# Side-chain requirements of a minibinder against an Apea-like HEPN domain

The site on this Apea-like HEPN domain-containing protein from Bacillota poses a mixed chemical problem. Its helices and loops present aliphatic and aromatic side chains alongside charged ones, so a binder must cover nonpolar surface while accommodating groups that are costly to remove from water. All structures and binding outcomes described here are computed predictions, not experimental measurements.

Target sequence: MSVTEWVLYRYNSDDNGLEEAKNFVFIWGLFESQLKNVIGNLNTLDFKSWGTSLEITQETIGIVITEPRTENCINGKLVDDINKAFNHFYQLYINDAHKFINHLYNQADNNTQKAKARFLDFAMTFNKRDIRDKIVFLFHIAKRMRNKFFHGIKNIGEILNEQKEFSKINVYLIAILSLIEQYN

Starting design: GEEERRRERRRIIIPAILIQLEVIMVQDPDDGDGANLTEEEREARVAQLRRQAAIARAMAARL

Predicted structure:
């Protein structure tokens, strides 16, 4: 008996709701592996020499930095995929921010409440037209979906009912994995 | 040329974006994402990551 067959039999459900949740578990694993690889290899980039050469300090960076549009550096298909996922979750957020936030951060523990506060601080100042801010907005959501899923906070009914949300996050994570490949 | 500059900007901007994602990983931990760090160590790690991202963005802006 396959895992899918066992779950569908045990909870009297259909296959459509389970596939995107299964894909999320797998794609999160690939994403986290690639993220940690990039972060672990930052020492091969000479960030210290760049900072010294450019005379860049934290104070200087905050005052004088003018960045080029990040969208011009990213494949247009990946931008479209990120935008579609962003539009879905942003619409949920603006339609009922209290419901959206309380659902996402529905645990009373100190770590969850700190994460909620950080999301609120980000959301107060983020630029909804900036692809970088869209990526960060979506990642707060993806991280919360991961934490809730792996800590057993979602029951099977919630997992099956969030098929669209898992689908959108899966497209987003695939786009991020593709960005990692593109930077080479 | 123009394409070479775009490629070089990608090599800097994309890691800068990924560093921002790692900040969220560190700040919203679970059992495996810095759960063994003290709050002081976590804040120091976040500050280090943010400094690296800011340097990368400044470099990209000048390319």
């Amino acid at each position: 008996m396959s895992v899918t067959e066992w779950v569908l039999y045990r909870y009297n459900s259909d296959d459509n709701g389970l596939e995107e949740a299964k894909n999320f578990v797998f794609i999160w694993g690939l994403f986290e592996s690639q993220l940690k690889n990039v972060i672990g290899n930052l020492n091969t980039l000479d960030f210290k020499s760049w900072g010294t050469s450019l005379e860049i300090t934290q104070e200087t960076i905050g005052i004088v930095i003018t960045e080029p549009r990040t969208e011009n550096c990213i494949n247009g298909k990946l931008v479209d995929d990120i935008n579609k996922a962003f539009n879905h979750f942003y619409q949920l957020y603006i339609n009922d921010a209290h419901k959206f936030i309380n659902h996402l951060y529905n645990q009373a523990d100190n770590n969850t409440q700190k994460a909620k506060a950080r999301f609120l601080d980000f959301a107060m100042t983020f630029n909804k037209r900036d692809i970088r801010d869209k990526i960060v907005f979506l990642f707060h959501i993806a991280k919360r979906m991961r934490n809730k899923f792996f800590h057993g906070i979602k029951n099977i009914g919630e997992i099956l009912n969030e098929q669209k949300e898992f689908s959108k996050i899966n497209v987003y994570l695939i786009a991020i994995l593709s960005l990692i490949e593109q930077y080479n | 040329g123009e394409e070479e500059r775009r490629r070089e900007r990608r090599r800097i901007i994309i890691p800068a974006i990924l560093i921002q994602l790692e900040v969220i990983m560190v700040q919203d931990p679970d059992d495996g994402d810095g759960a063994n760090l003290t709050e002081e160590e976590r804040e120091a790690r976040v500050a280090q990551l943010r400094r690296q991202a800011a340097i990368a963005r400044a470099m990209a802006a000048r390319l």

The binder has 63 residues, forming two helices joined by a loop. Each variant is made from the template, the best design up to that point, and compared with it. Mutations always refer to the binder.

## I55E

Binder I55, in helix 2, rests against target F47 and G51. With glutamate here, the design is predicted to bind more weakly. E55 keeps the F47 contact, touches target K48 and hydrogen-bonds to its backbone, and the binder shifts on the target. The hydrogen bond probably does not repay the cost of placing a carboxylate on a nonpolar patch.

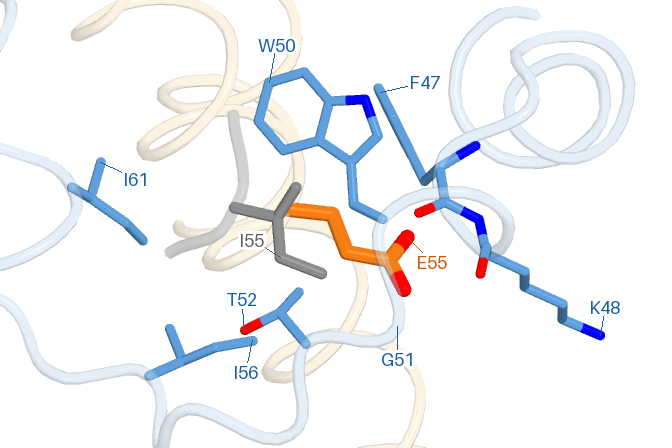
I55E beside target F47, K48 and G51, with the old side chain in gray, the new one in orange and target residues in blue. Throughout, dashed lines are the polar contacts of just the one model drawn; the text counts only contacts that most of the models share.

## L21V

In helix 1, binder L21 contacts the rings of target F31 and F139. The shorter, β-branched valine is disfavored by the calculation. V21 retains both partners and adds target L35, but binder L18 loses target L35 and V38, and binder E22 no longer lies against target K36. The shape of residue 21 may therefore influence how its neighbors seat.

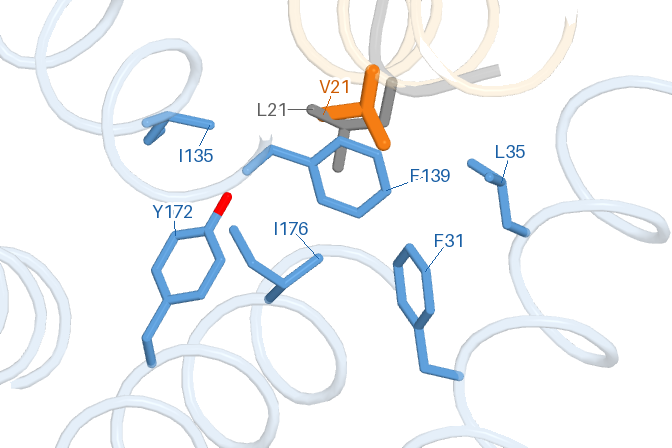
L21V among target F31, L35 and F139.

## L18F

Phenylalanine replaces binder L18, which extends from helix 1 toward target L35, V38 and I180. This variant is predicted to bind worse. The ring keeps target V38 and I180, gives up L35 and reaches L179 and Y183, while the binder changes position. The surface appears to accept the extra bulk only through a less favorable overall arrangement.

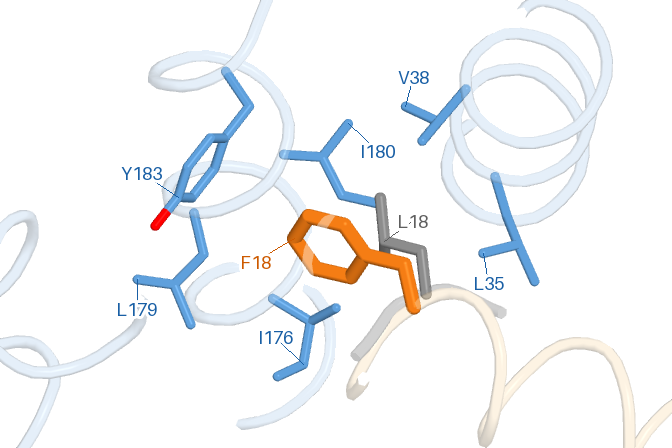
L18F with target L35, V38, L179, I180 and Y183.

## L21A

This mutation trims binder L21, the partner of target F31 and F139, to a methyl side chain. Predicted binding weakens. A21 touches target L35 and F139 but not F31, and binder P15, I17 and E22 lose contacts as others form elsewhere. Although alanine suits a helix, it probably leaves this hydrophobic pocket underfilled.

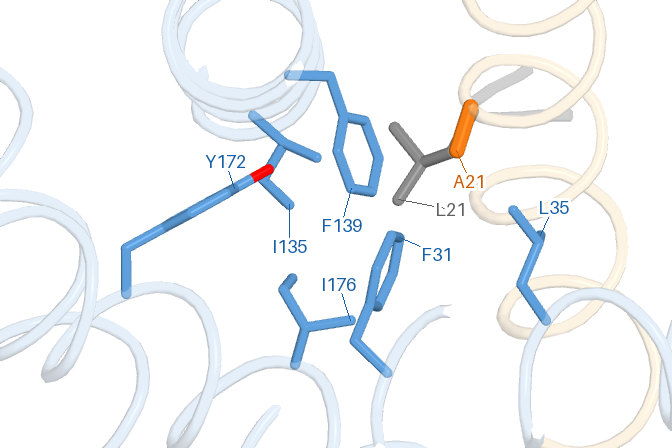
L21A beside target F31, L35 and F139.

## I24H

Binder I24, late in helix 1, lies against target F139, H140 and K143. The calculation disfavors histidine at this position. H24 stays with target F139 and H140 but loses K143. A flat, polar imidazole is likely a poorer match than isoleucine for a surface made of rings and the hydrocarbon stem of a lysine.

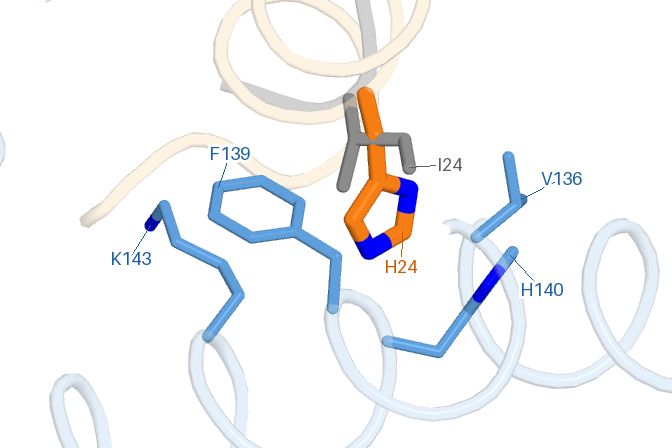
I24H facing target F139, H140 and K143.

## R62A

Near the end of helix 2, binder R62 leans on target I56. Changing it to alanine leaves predicted binding about the same, and the template is retained. A62 has no persistent contact with the target, which suggests that the arginine contact contributes little.

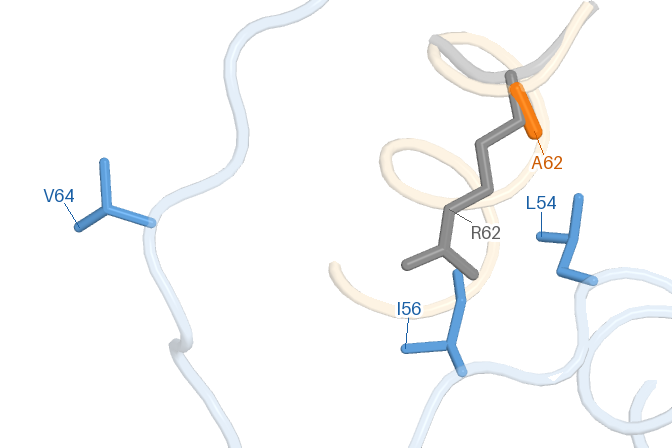
R62A near target L54, I56 and V64.

## A58W

Binder A58, also in helix 2 and against target I56, becomes tryptophan. The variant is predicted to bind about as well as the template and is not carried forward. W58 contacts target L54 instead. There seems to be room for the indole, but no net benefit from its larger surface.

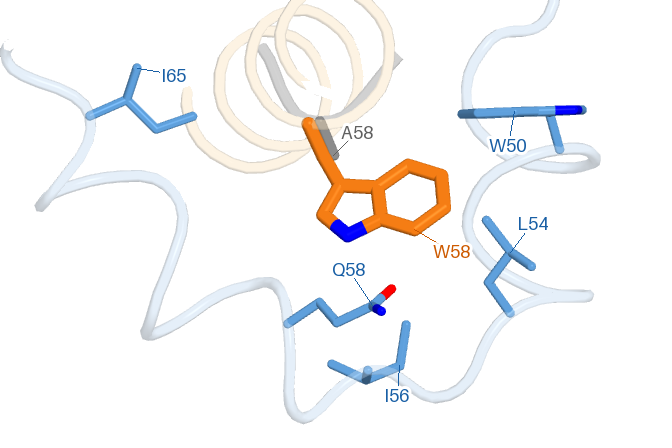
A58W with target W50, L54 and I56.

## R9H

In helix 1, binder R9 only grazes target P68 and C73. The calculation is essentially indifferent to histidine here, so arginine stays. H9 settles more fully against both target residues, a reminder that closer contact need not improve predicted binding.

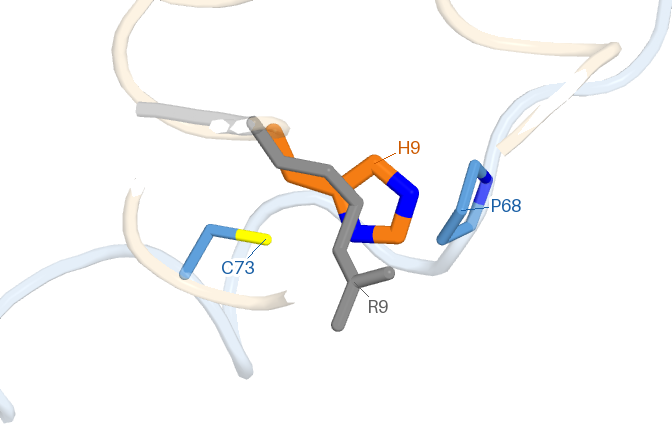
R9H next to target P68 and C73.

## L21Y

Tyrosine introduces a ring and a hydroxyl where binder L21 meets target F31 and F139. The result is weaker predicted binding. Y21 adds target L35, I135 and I176 and hydrogen-bonds to target Y172, yet the binder moves, and its I17 loses target R132 and I135. The larger residue probably gains local contacts at the expense of the fit of helix 1.

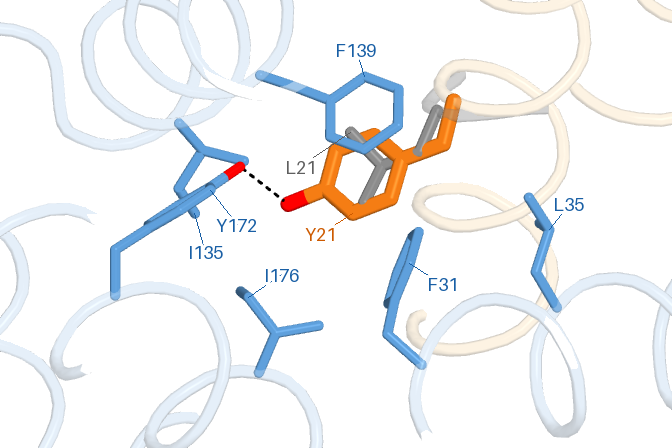
L21Y surrounded by target F31, L35, I135, F139, Y172 and I176.

## D31G

Binder D31 sits in the connecting loop, in marginal contact with target H151. With glycine in its place, the design is predicted to bind far more tightly and becomes the new template.

G31 itself makes no lasting target contact. Elsewhere, binder P15, L21 and D33 gain contact with target L45, I135 and K36, respectively, while binder E22, I24 and D28 lose their packing against target K36, K143 and A115. These exchanges do not explain so large an effect. Glycine may allow a backbone conformation that is strained for aspartate, or removing the charge may ease repulsion within the acidic loop.

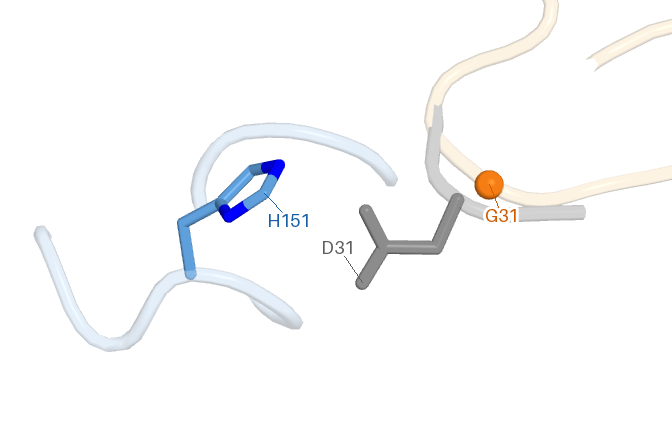
D31G near target H151.

## D30S

In the D31G template, loop residue D30 forms a salt bridge with target R146, touches target N147 and hydrogen-bonds to target H151. The serine variant is predicted to bind far worse. S30 offers only a hydrogen bond to R146, and several contact changes that accompanied D31G are reversed. A short, neutral hydroxyl apparently cannot anchor the loop as the carboxylate does.

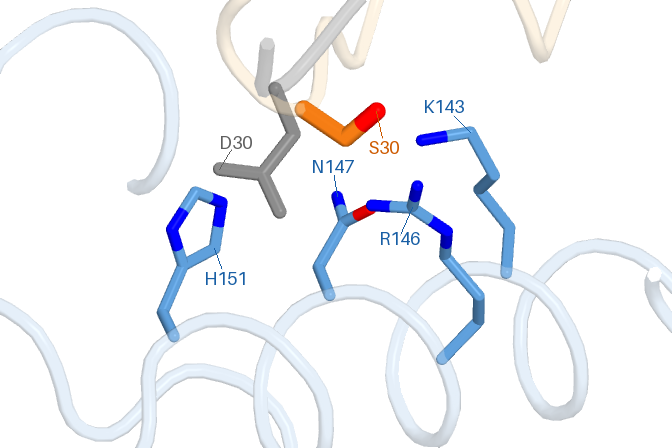
D30S facing target R146, N147 and H151.

## I12H

Histidine replaces binder I12, a helix 1 residue that lies on target W50. The mutation is disfavored by the calculation. H12 finds no stable partner, and binder R10 and D33 lose their packing against target Q182 and K36, respectively. Aliphatic cover for the indole seems useful, and the more polar histidine does not supply it.

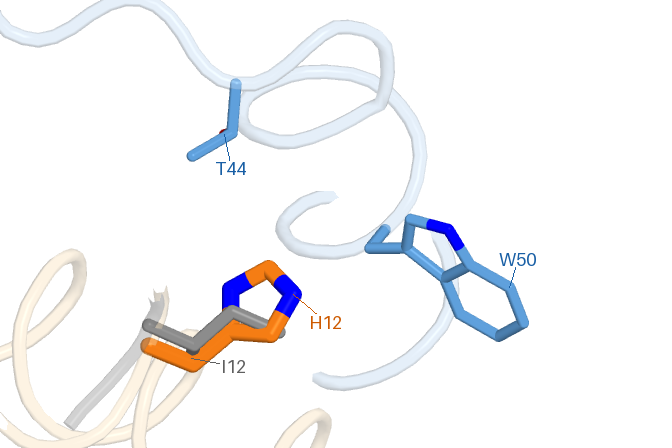
I12H with target T44 and W50.

## R50K

Binder R50, in helix 2, brushes target I61, and lysine preserves its charge. Predicted binding is essentially unchanged, and the template keeps arginine. K50 does not consistently reach the target, as might be expected for a peripheral position. Binder D33 also loses its packing against target K36 here, without evident cost.

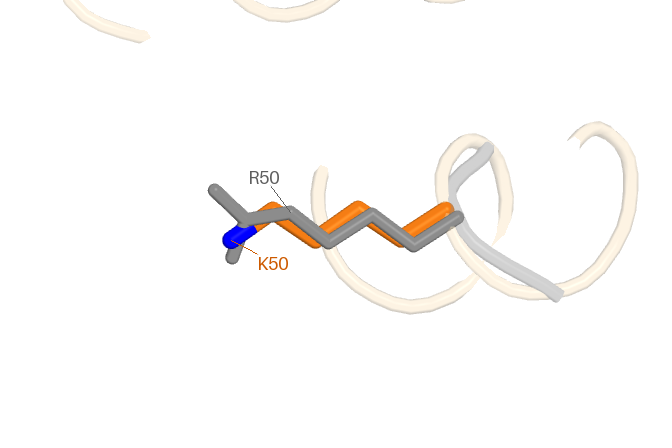
R50K, with no target residue near enough to be drawn.

## A58G

In the current template, binder A58 makes only glancing contact with target L54, I56 and V64. When glycine removes its methyl group, the design is predicted to bind more weakly. G58 has no sustained target contact. Since tryptophan was tolerated here in the starting design, the likelier cause is glycine's tendency to destabilize helices, rather than the loss of an exact fit.

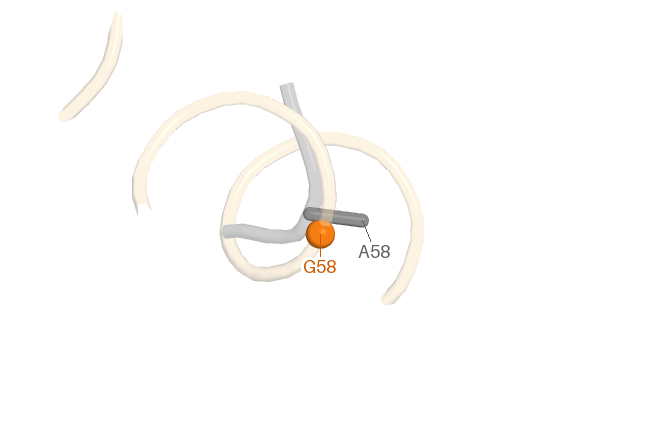
A58G, with the template binder overlaid on the variant's pose and no target residue near enough to be drawn.

## R57T

Binder R57, in helix 2, forms a salt bridge with target E67 but also lies near the positive charge of target R132. The threonine variant is predicted to bind better and becomes the template. T57 nestles against target I65 and P68. Meanwhile, binder R6 gains a hydrogen bond to target N72 and contact with target C73, and binder L21 reaches target V136. Relief of repulsion and a closer fit to the target loop plausibly outweigh the lost salt bridge.

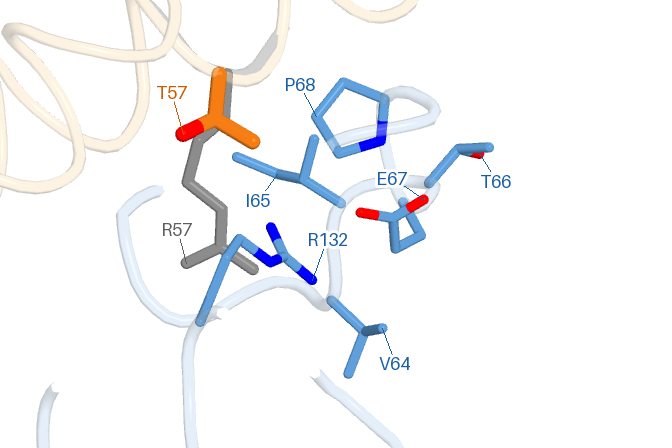
R57T with target I65, E67, P68 and R132.

## L21D

Binder L21 now contacts target F31, I135, V136 and F139, and aspartate puts a negative charge in its place. The calculation strongly disfavors this variant, and leucine is kept. No reliable bound arrangement emerges, so new contacts cannot be assigned. The probable cause is the cost of stripping water from a carboxylate in a hydrophobic pocket.

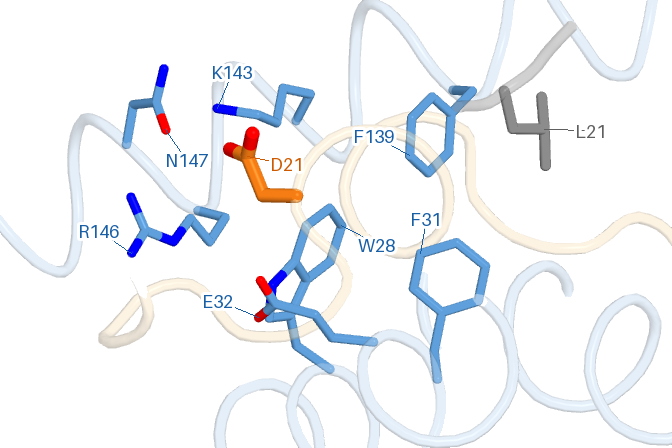
L21D overlaid on the template's pose, with target W28, F31, E32, F139 and K143.

## The final design: D31G/R57T

The best design of the series carries D31G/R57T. It is predicted to bind far more tightly than the starting design, and its interface is modelled with confidence.

Final sequence: GEEERRRERRRIIIPAILIQLEVIMVQDPDGGDGANLTEEEREARVAQLRRQAAIATAMAARL

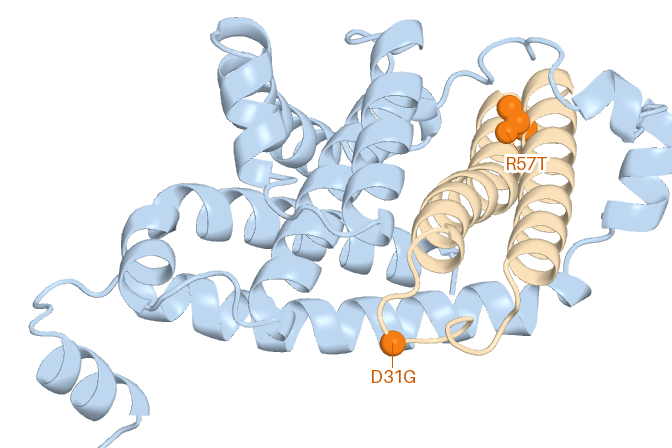
The complete D31G/R57T complex, with the target in pale blue, the binder in pale orange and the mutated positions as orange spheres.

## What the target asks of a binder

The predictions favor an aliphatic face on helix 1. Binder I12 covers target W50, L18 meets target L35, V38 and I180, L21 fills the pocket at target F31 and F139, and I24 lies along target F139, H140 and K143. Shape appears to matter alongside hydrophobicity: leucine is preferred at position 21 over smaller, aromatic and charged replacements, and at position 18 over phenylalanine. Isoleucine is preferred over histidine at positions 12 and 24.

In the binder loop, the calculation favors aspartate at position 30, paired with target R146 and H151, followed by glycine at 31. On helix 2, it favors nonpolar I55 against target F47 and the small, neutral T57 against target I65 and P68. Binder positions 9, 50 and 62 tolerate the substitutions tested, and position 58 accepts tryptophan.

The predictions argue against carboxylates on the nonpolar patches, arginine close to target R132, glycine at binder position 58, and bulky rings that displace helix 1, even when they add contacts.